# Nanobody substitutions against a Kitasatospora SCP2 domain

The target was the SCP2 sterol-binding domain-containing protein from Kitasatospora: MTASTSADVRGTTLIEETFAALVDDSELIATLKERQLSIRFVQRDPAAVVQLSADGVGYGDSGEAPTLRFELTADTLHQLLTGRLSLPRAAAARLLTVKGPVARLRQLADVLPKVGATYAEVATRRSA

The starting binder was a nanobody, numbered sequentially along its chain: EVQLVESGGGLVQAGGSLRLSCVASGITFDFHFMAWYRQPPGNERDWVATITAVRILYADSVKGRFTVSRDNAKNTLYLQMNSLEPEDTATYYCWDIPDEIWGQGTLVTVSS

Folding the sequences together gives this model.
Amino acid sequence: MTASTSADVRGTTLIEETFAALVDDSELIATLKERQLSIRFVQRDPAAVVQLSADGVGYGDSGEAPTLRFELTADTLHQLLTGRLSLPRAAAARLLTVKGPVARLRQLADVLPKVGATYAEVATRRSA
Amino acid sequence: EVQLVESGGGLVQAGGSLRLSCVASGITFDFHFMAWYRQPPGNERDWVATITAVRILYADSVKGRFTVSRDNAKNTLYLQMNSLEPEDTATYYCWDIPDEIWGQGTLVTVSS
Repeated sequence: MTASTSADVRGTTLIEETFAALVDDSELIATLKERQLSIRFVQRDPAAVVQLSADGVGYGDSGEAPTLRFELTADTLHQLLTGRLSLPRAAAARLLTVKGPVARLRQLADVLPKVGATYAEVATRRSA
Repeated sequence: EVQLVESGGGLVQAGGSLRLSCVASGITFDFHFMAWYRQPPGNERDWVATITAVRILYADSVKGRFTVSRDNAKNTLYLQMNSLEPEDTATYYCWDIPDEIWGQGTLVTVSS
């Protein structure tokens, strides 16, 4: 992951391109609005900070705190979004840090697969 | 270590059908995001289809003719190819998205 995405220095990381594409997923945005749910991924190696909320896509780890904030490596996020790794397993293996109300994690069960589908679309286009 | 082995390729007449298999070995996947690609002779590799948790996506050139499915108990991804055309002639590859691993490919030749 890190090596394959670092070839485009100062270019858009796979996760950033994914979140740019999620702007057009109006059903997902409406779901986040209904649930008053915002999610931030603070990725390292390479660094990227992306957020999804009722207001669409955001970048950076400043301003108002999201409902759920995850700190993880690009490899962990890749495995999480492509179905190799689940959130419970990632937490148990200490592959990520979660900040926010733990009860809200259940609301990600149908959100993360949708983010993952767009992530896989971008990844498969890049691999051609 | 994960390995992917494609099979089911061969010679088929235009209008015919063929089903390709991609067997994953070496680990047990909790979930399978995978893709099919093809490389026509003398050309670059083209995307064919992607299967995710929530949807399956197809290239416009194969939509309606090709169907992706999988059997998680067997760690196997399938590509059902119907109404084959000579333009479908290519080496077909599966790609394991989480581990970024390619198979060795299986050749499909569609004769007119």

All structures and binding effects described here, however plausible, were computed rather than measured.

## CDR3 and CDR2 against target Thr82 and Thr124

The first round assessed Pro98Ser, and the variant was predicted to bind less strongly than the starting design, which remained the incumbent. In CDR3, Pro98 had rested against target Thr82 and Arg84 while making backbone hydrogen bonds with target His78 and Gln79. Serine offered only a hydrogen bond to the Thr82 backbone, and binder Phe33 and Ile97 also lost packing. In this setting, the rigid proline probably helped hold the loop in place.

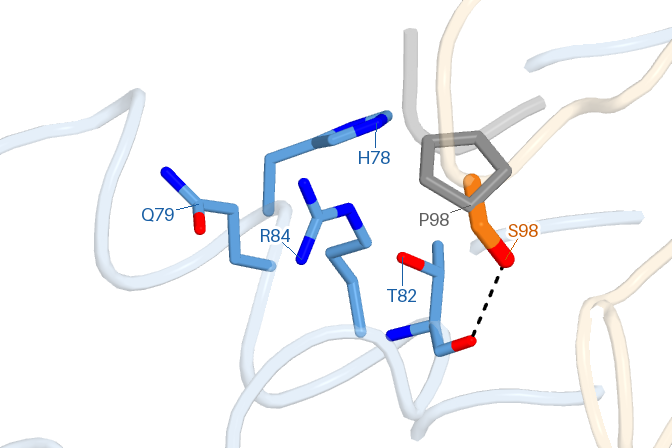
Pro98Ser is shown with the old side chain in gray, the new one in orange, and target His78, Gln79, Thr82 and Arg84 in blue. In every panel, a dashed line is a polar contact in that particular model; a bond that most other predictions lack is treated as absent in the text.

Thr50Ser undermined the modelled interaction and was discarded. Thr50, in CDR2, had packed against helical target Thr124, which serine scarcely reached. Packing elsewhere shifted in both directions, but the missing methyl group was the likeliest cause of the loss.

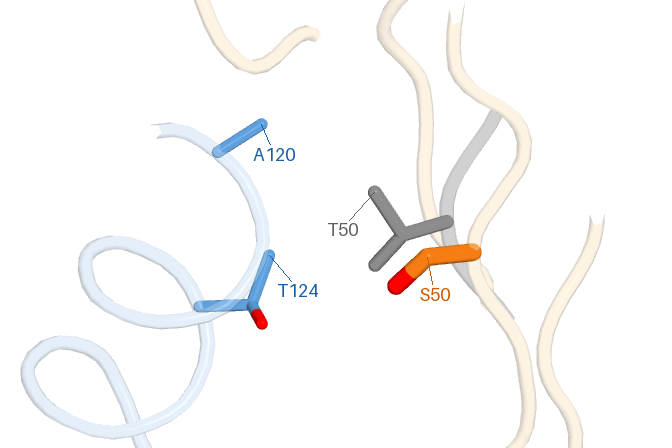
Thr50Ser is shown beside target Ala120 and Thr124.

## Positions across the three CDRs

With Ala35Asp/Ala53Val/Asp99Ser, the predicted complex seemed far more loosely bound, and the incumbent stood. No reliable binding orientation emerged. The binder's alanines had only grazed target Thr124 and Pro113, respectively, whereas its Asp99 had formed a salt bridge with target Arg84. Losing that charge pair may have mattered, although the substitutions could not be judged separately.

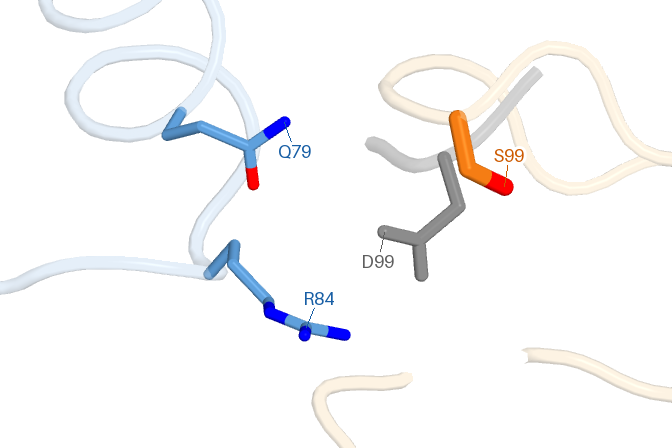
Asp99Ser is shown near target Gln79 and Arg84, with the variant laid onto the earlier design's pose.

Introduced into the incumbent, Phe29Glu/Thr52Tyr/Pro98Thr produced a large loss in predicted binding and was rejected. The variant could not be placed with confidence. Binder Phe29 had lain at the fringe of target Arg84, and Thr52 against target Ala117. Tyrosine might have crowded that helix, but the removal of Pro98 was also a candidate.

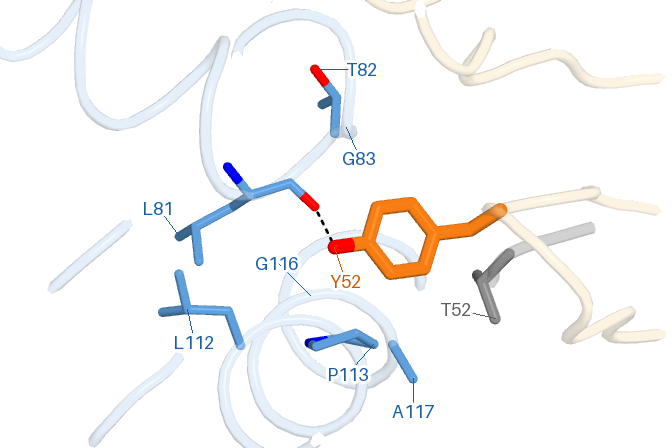
Thr52Tyr is shown among target residues including Thr82, Pro113, Gly116 and Ala117.

Ala35Tyr/Thr52Leu/Leu57Phe greatly reduced predicted binding, again left the orientation uncertain, and was dropped. All three substitutions added bulk facing one helix, near target Thr124, Ala117 and Glu121, respectively. Their combined volume may have been too great.

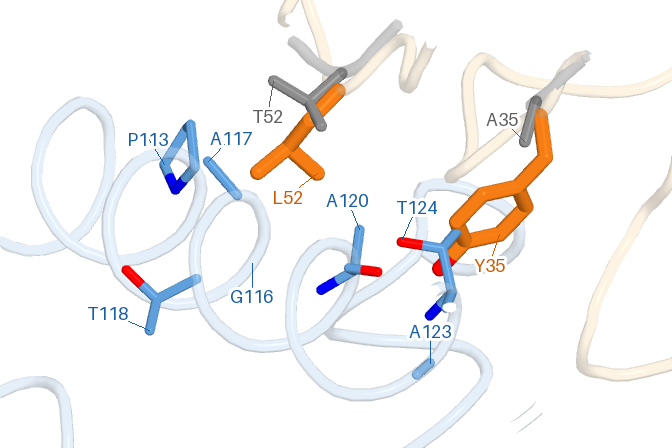
Thr52Leu and Ala35Tyr are shown near target Ala117, Ala120 and Thr124, with the variant laid onto the earlier design's pose.

## CDR1 position 32 and CDR2 position 57

With His32Leu, the binder likely ranked above the incumbent, and the variant took its place. Neither side chain made a persistent contact with the target. Elsewhere, binder Asp96 gained a salt bridge with target Arg84, while Phe33 and Ile97 gave up some packing around target residues 81 to 83. The benefit was presumably indirect, perhaps arising from a change in the shape of CDR1.

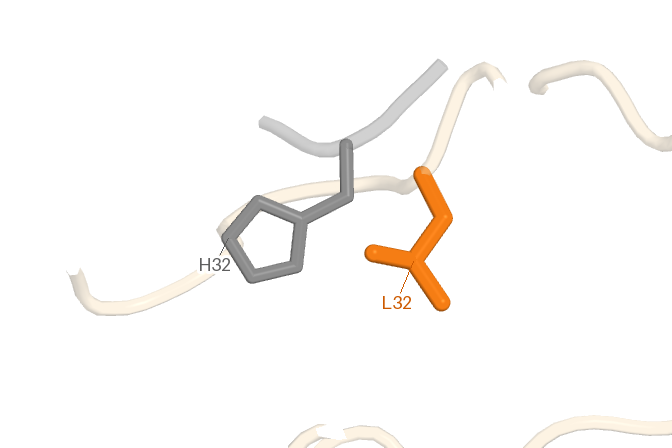
His32Leu is shown with no target residue close enough to be drawn.

The Leu57Trp variant was expected to bind much less strongly than the new incumbent and was not retained. Leucine had lain against target Glu121. Tryptophan extended this contact to target Ala117, and binder Ala35 reached target Thr124, so lost contacts did not explain the result. A large hydrophobic ring may have been a poor neighbor for the charged glutamate.

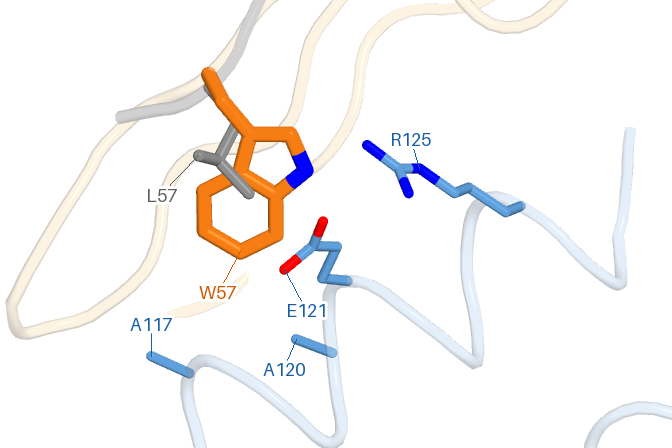
Leu57Trp is shown beside target Ala117, Ala120, Glu121 and Arg125.

## CDR3 and the target loop at Arg84

Phe31Gln/Val54Asp/Pro98His severely undermined the predicted interaction and was set aside. No dependable arrangement of the complex was found. Binder Phe31 had no lasting target contact by this stage, but Val54 had packed against target Pro113 and Lys114. Aspartate would suit the proline ring poorly, although its effect was confounded with the other substitutions.

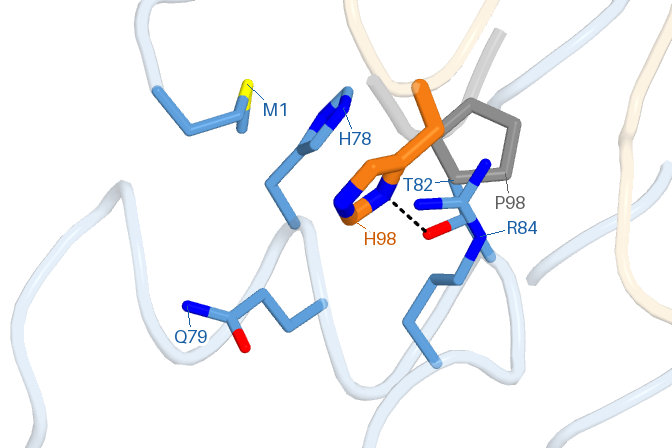
Pro98His is shown near target His78, Gln79, Thr82 and Arg84.

With Pro98His alone, the modelled complex seemed more loosely bound, and proline was kept. Histidine preserved the backbone hydrogen bond to target His78, traded the one to Gln79 for packing, and added a hydrogen bond to Arg84. Binder Phe29 and Phe33 also gained contacts, which evidently did not compensate. The penalty was smaller than in the preceding round, suggesting that Phe31Gln, Val54Asp or both had contributed there.

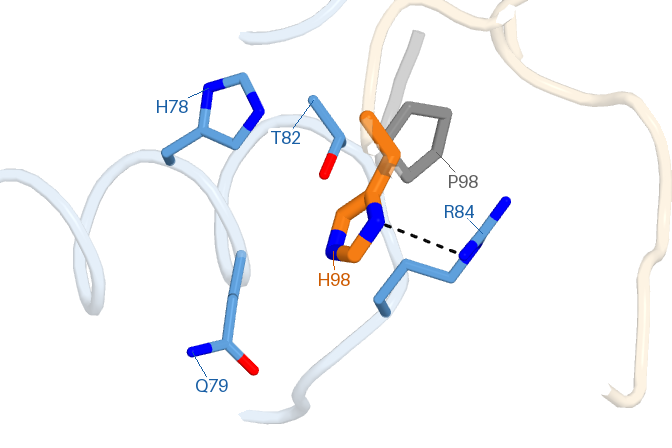
Pro98His is shown against target His78, Gln79, Thr82 and Arg84.

Asp99His produced a large loss in computed binding and was rejected. The carboxylate that had paired with target Arg84 was gone, and the variant had no well-defined position on the target. Because this substitution stood alone, it pointed directly to the value of that salt bridge, which a mostly neutral imidazole could not reproduce.

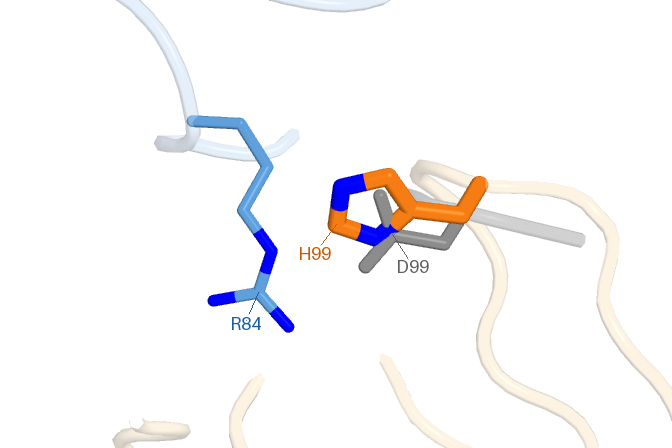
Asp99His is shown beside target Arg84.

Asp96Glu sharply reduced predicted binding, leaving the incumbent unchanged. Both acids formed a salt bridge with target Arg84, so the contacts offered no explanation. The longer side chain may have fitted the base of CDR3 less well.

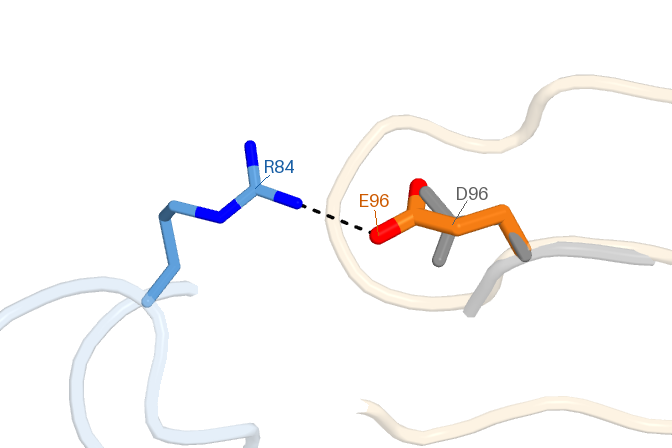
Asp96Glu is shown beside target Arg84.

## CDR2 and the helix around target Glu121

With Leu57Ser, the binder was predicted to rank above the incumbent, and the substitution was carried forward. Where leucine had pressed against target Glu121, serine only brushed Glu121 and Arg125. Binder Thr50 now packed against target Ala120 and Glu121, and Ala35 against Thr124. Taken with the tryptophan result, this suggested that a small polar residue suited these charged surroundings and let its neighbors settle closer.

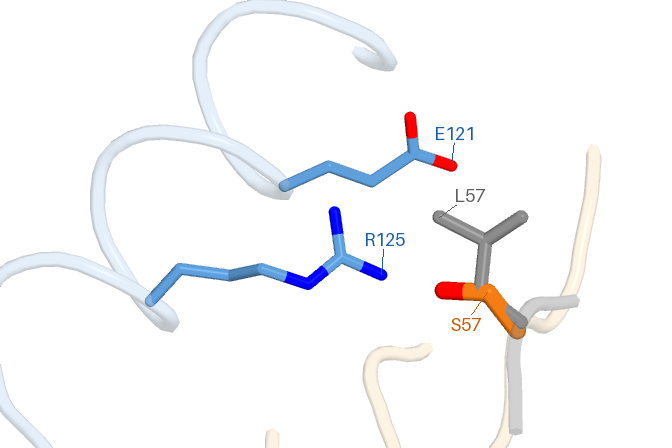
Leu57Ser is shown near target Glu121 and Arg125.

## CDR3 together with its neighboring loops

The Pro98Thr/Asp99Leu/Glu100Pro variant was predicted to bind far less strongly than the incumbent and was discarded. Threonine hydrogen-bonded to target Arg84, but the backbone bonds from binder positions 97 and 98 disappeared. Leucine could not maintain the Arg84 salt bridge, and proline abandoned the hydrogen bonds that Glu100 had made with target Ser4 and Ser6. CDR3 thus lost much of its polar anchoring, which probably outweighed minor packing gains elsewhere.

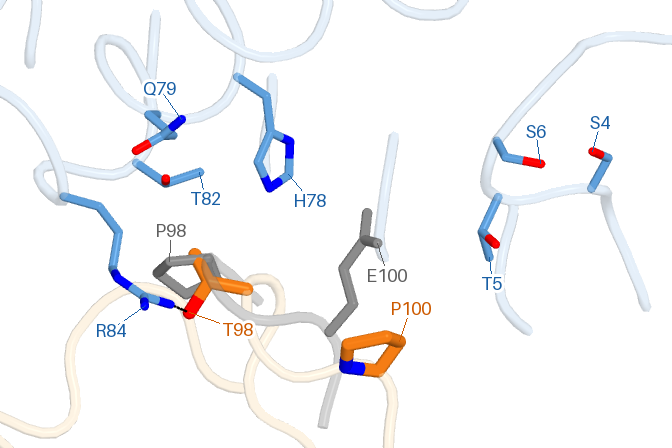
Pro98Thr and Glu100Pro are shown with target residues including Ser4, Ser6, His78, Thr82 and Arg84.

Phe29Ala/Thr50Asn/Asp99Asn strongly undermined the computed interaction and was not adopted. Ala29 lost a marginal contact with target Arg84. Asn50 kept threonine's hydrogen bond to target Thr124 but none of its packing along the helix. Neutral Asn99 hardly reached Arg84, and the salt bridge from binder Asp96 vanished too. Either the lost packing or the lost charge pairing could have been responsible.

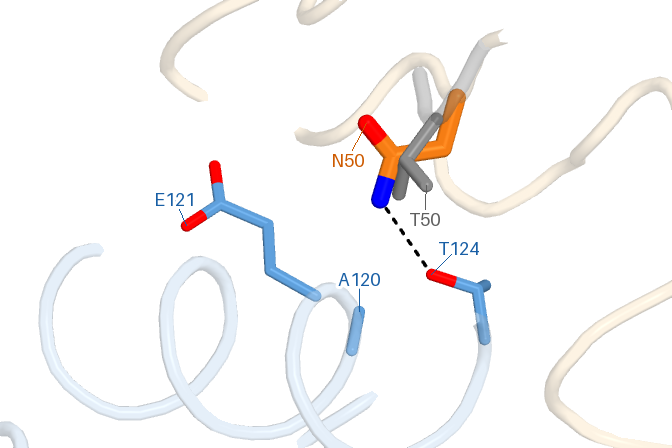
Thr50Asn is shown beside target Ala120, Glu121 and Thr124.

With Asp30Thr/Phe33Leu/Asp99Glu, the predicted complex seemed much looser, and the incumbent stayed. Glu99 preserved the salt bridge with target Arg84, while Thr30 lost only a glancing contact with it. Leu33 touched target Thr82 but, unlike phenylalanine, not Gly116 or Ala120, and binder Thr50 and Arg55 also lost helix packing. Keeping the charge at position 99 was therefore insufficient, although no single cause could be identified.

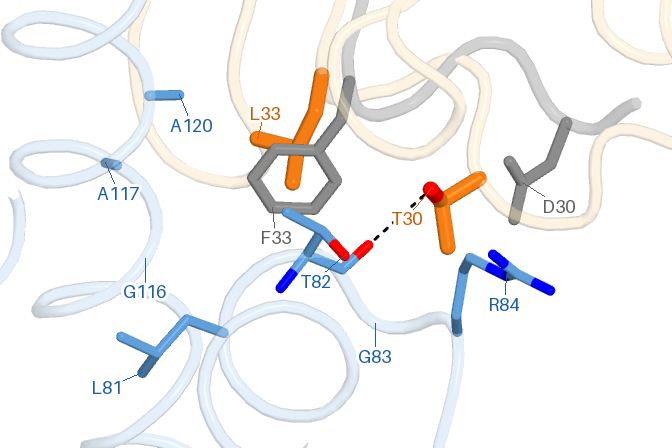
Phe33Leu and Asp30Thr are shown near target residues including Thr82, Arg84, Gly116 and Ala120.

## CDR1 and CDR3 around target Thr82

Phe33Ala produced no appreciable net change in predicted binding, so the incumbent was retained. Alanine gave up the ring's contacts with target Gly116 and Ala120, but the backbone at position 33 now hydrogen-bonded to that of target Thr82, and binder Leu32 reached target Gly83 and Arg84. This closer approach apparently offset the losses, which included the salt bridge from binder Asp96 and some packing by Ala35 and Thr50.

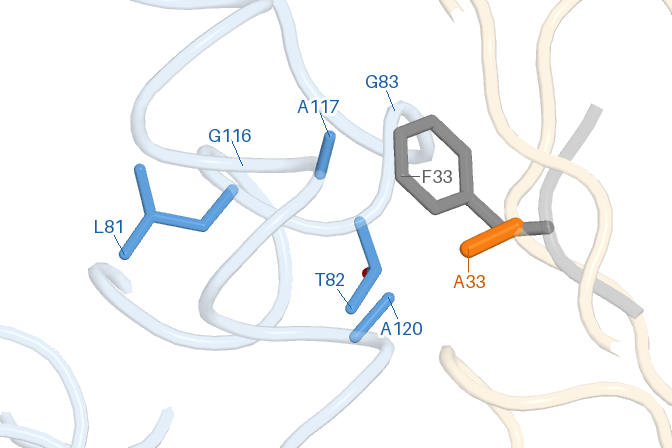
Phe33Ala is shown near target residues including Thr82, Gly83, Gly116 and Ala120.

Phe33Ala/Ile97Val/Pro98Ser improved predicted binding, and the variant became the incumbent. Ala33 again paired its backbone with target Thr82. Val97 packed against Thr82, whereas isoleucine had touched Thr124, and Ser98 hydrogen-bonded to Thr82; both kept their backbone bonds to target His78. Binder Ile27 and Leu32 closed onto target Arg84, although the Asp96 salt bridge was lost. Since Phe33Ala had been neutral alone and Pro98Ser unfavorable in the starting design, the smaller residues may have worked together, but Ile97Val was never tested separately.

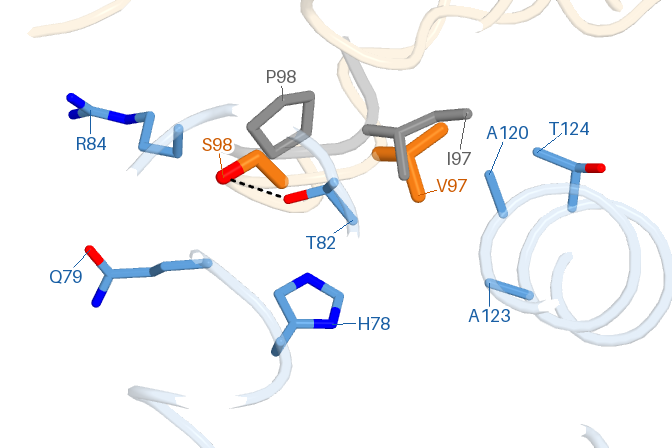
Pro98Ser and Ile97Val are shown with target residues including His78, Gln79, Thr82, Arg84 and Thr124.

## The resulting interface

The best design carried His32Leu/Phe33Ala/Leu57Ser/Ile97Val/Pro98Ser. Its interface was modelled with confidence, and it was predicted to bind far better than the starting nanobody.

Its sequence was: EVQLVESGGGLVQAGGSLRLSCVASGITFDFLAMAWYRQPPGNERDWVATITAVRISYADSVKGRFTVSRDNAKNTLYLQMNSLEPEDTATYYCWDVSDEIWGQGTLVTVSS

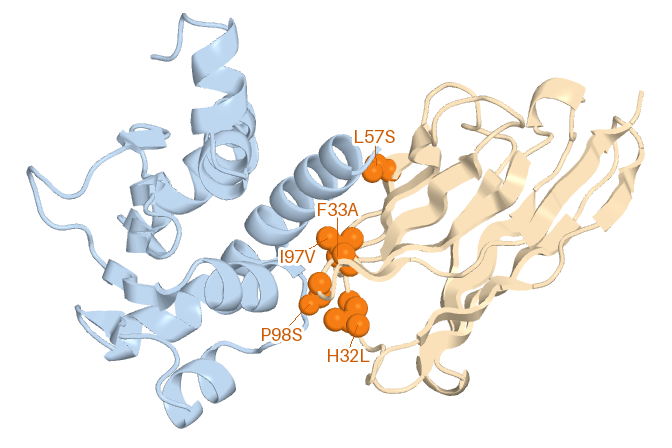
The final complex is shown with the target in pale blue, the binder in pale orange, and the side chains that differ from the start as orange spheres.

The predictions favored a binder that gripped two neighboring surfaces. At the first, spanning target His78 to Arg84, they favored aspartate at binder position 99 to pair with Arg84, and leucine at 32 alongside it. Small residues at 33, 97 and 98, taken together, fitted around target Thr82 while CDR3 kept its backbone bonds to His78.

At the second, the helix from target Pro113 to Ser127, they favored threonine at binder position 50, supplying both a methyl group and a hydroxyl, and a small polar residue at 57. Binder Arg55 paired with target Glu121, while Tyr37 and Trp95 packed around Thr124, although these three were never varied. Compact Ala35, Thr52 and Val54 completed this surface and had been replaced only in unfavorable combinations.

The predictions argued against removing the charge at binder position 99, lengthening Asp96, shortening Thr50, adding bulk against the helix, or replacing Pro98 without adjusting its neighbors. Close fit appeared to matter more than added contact.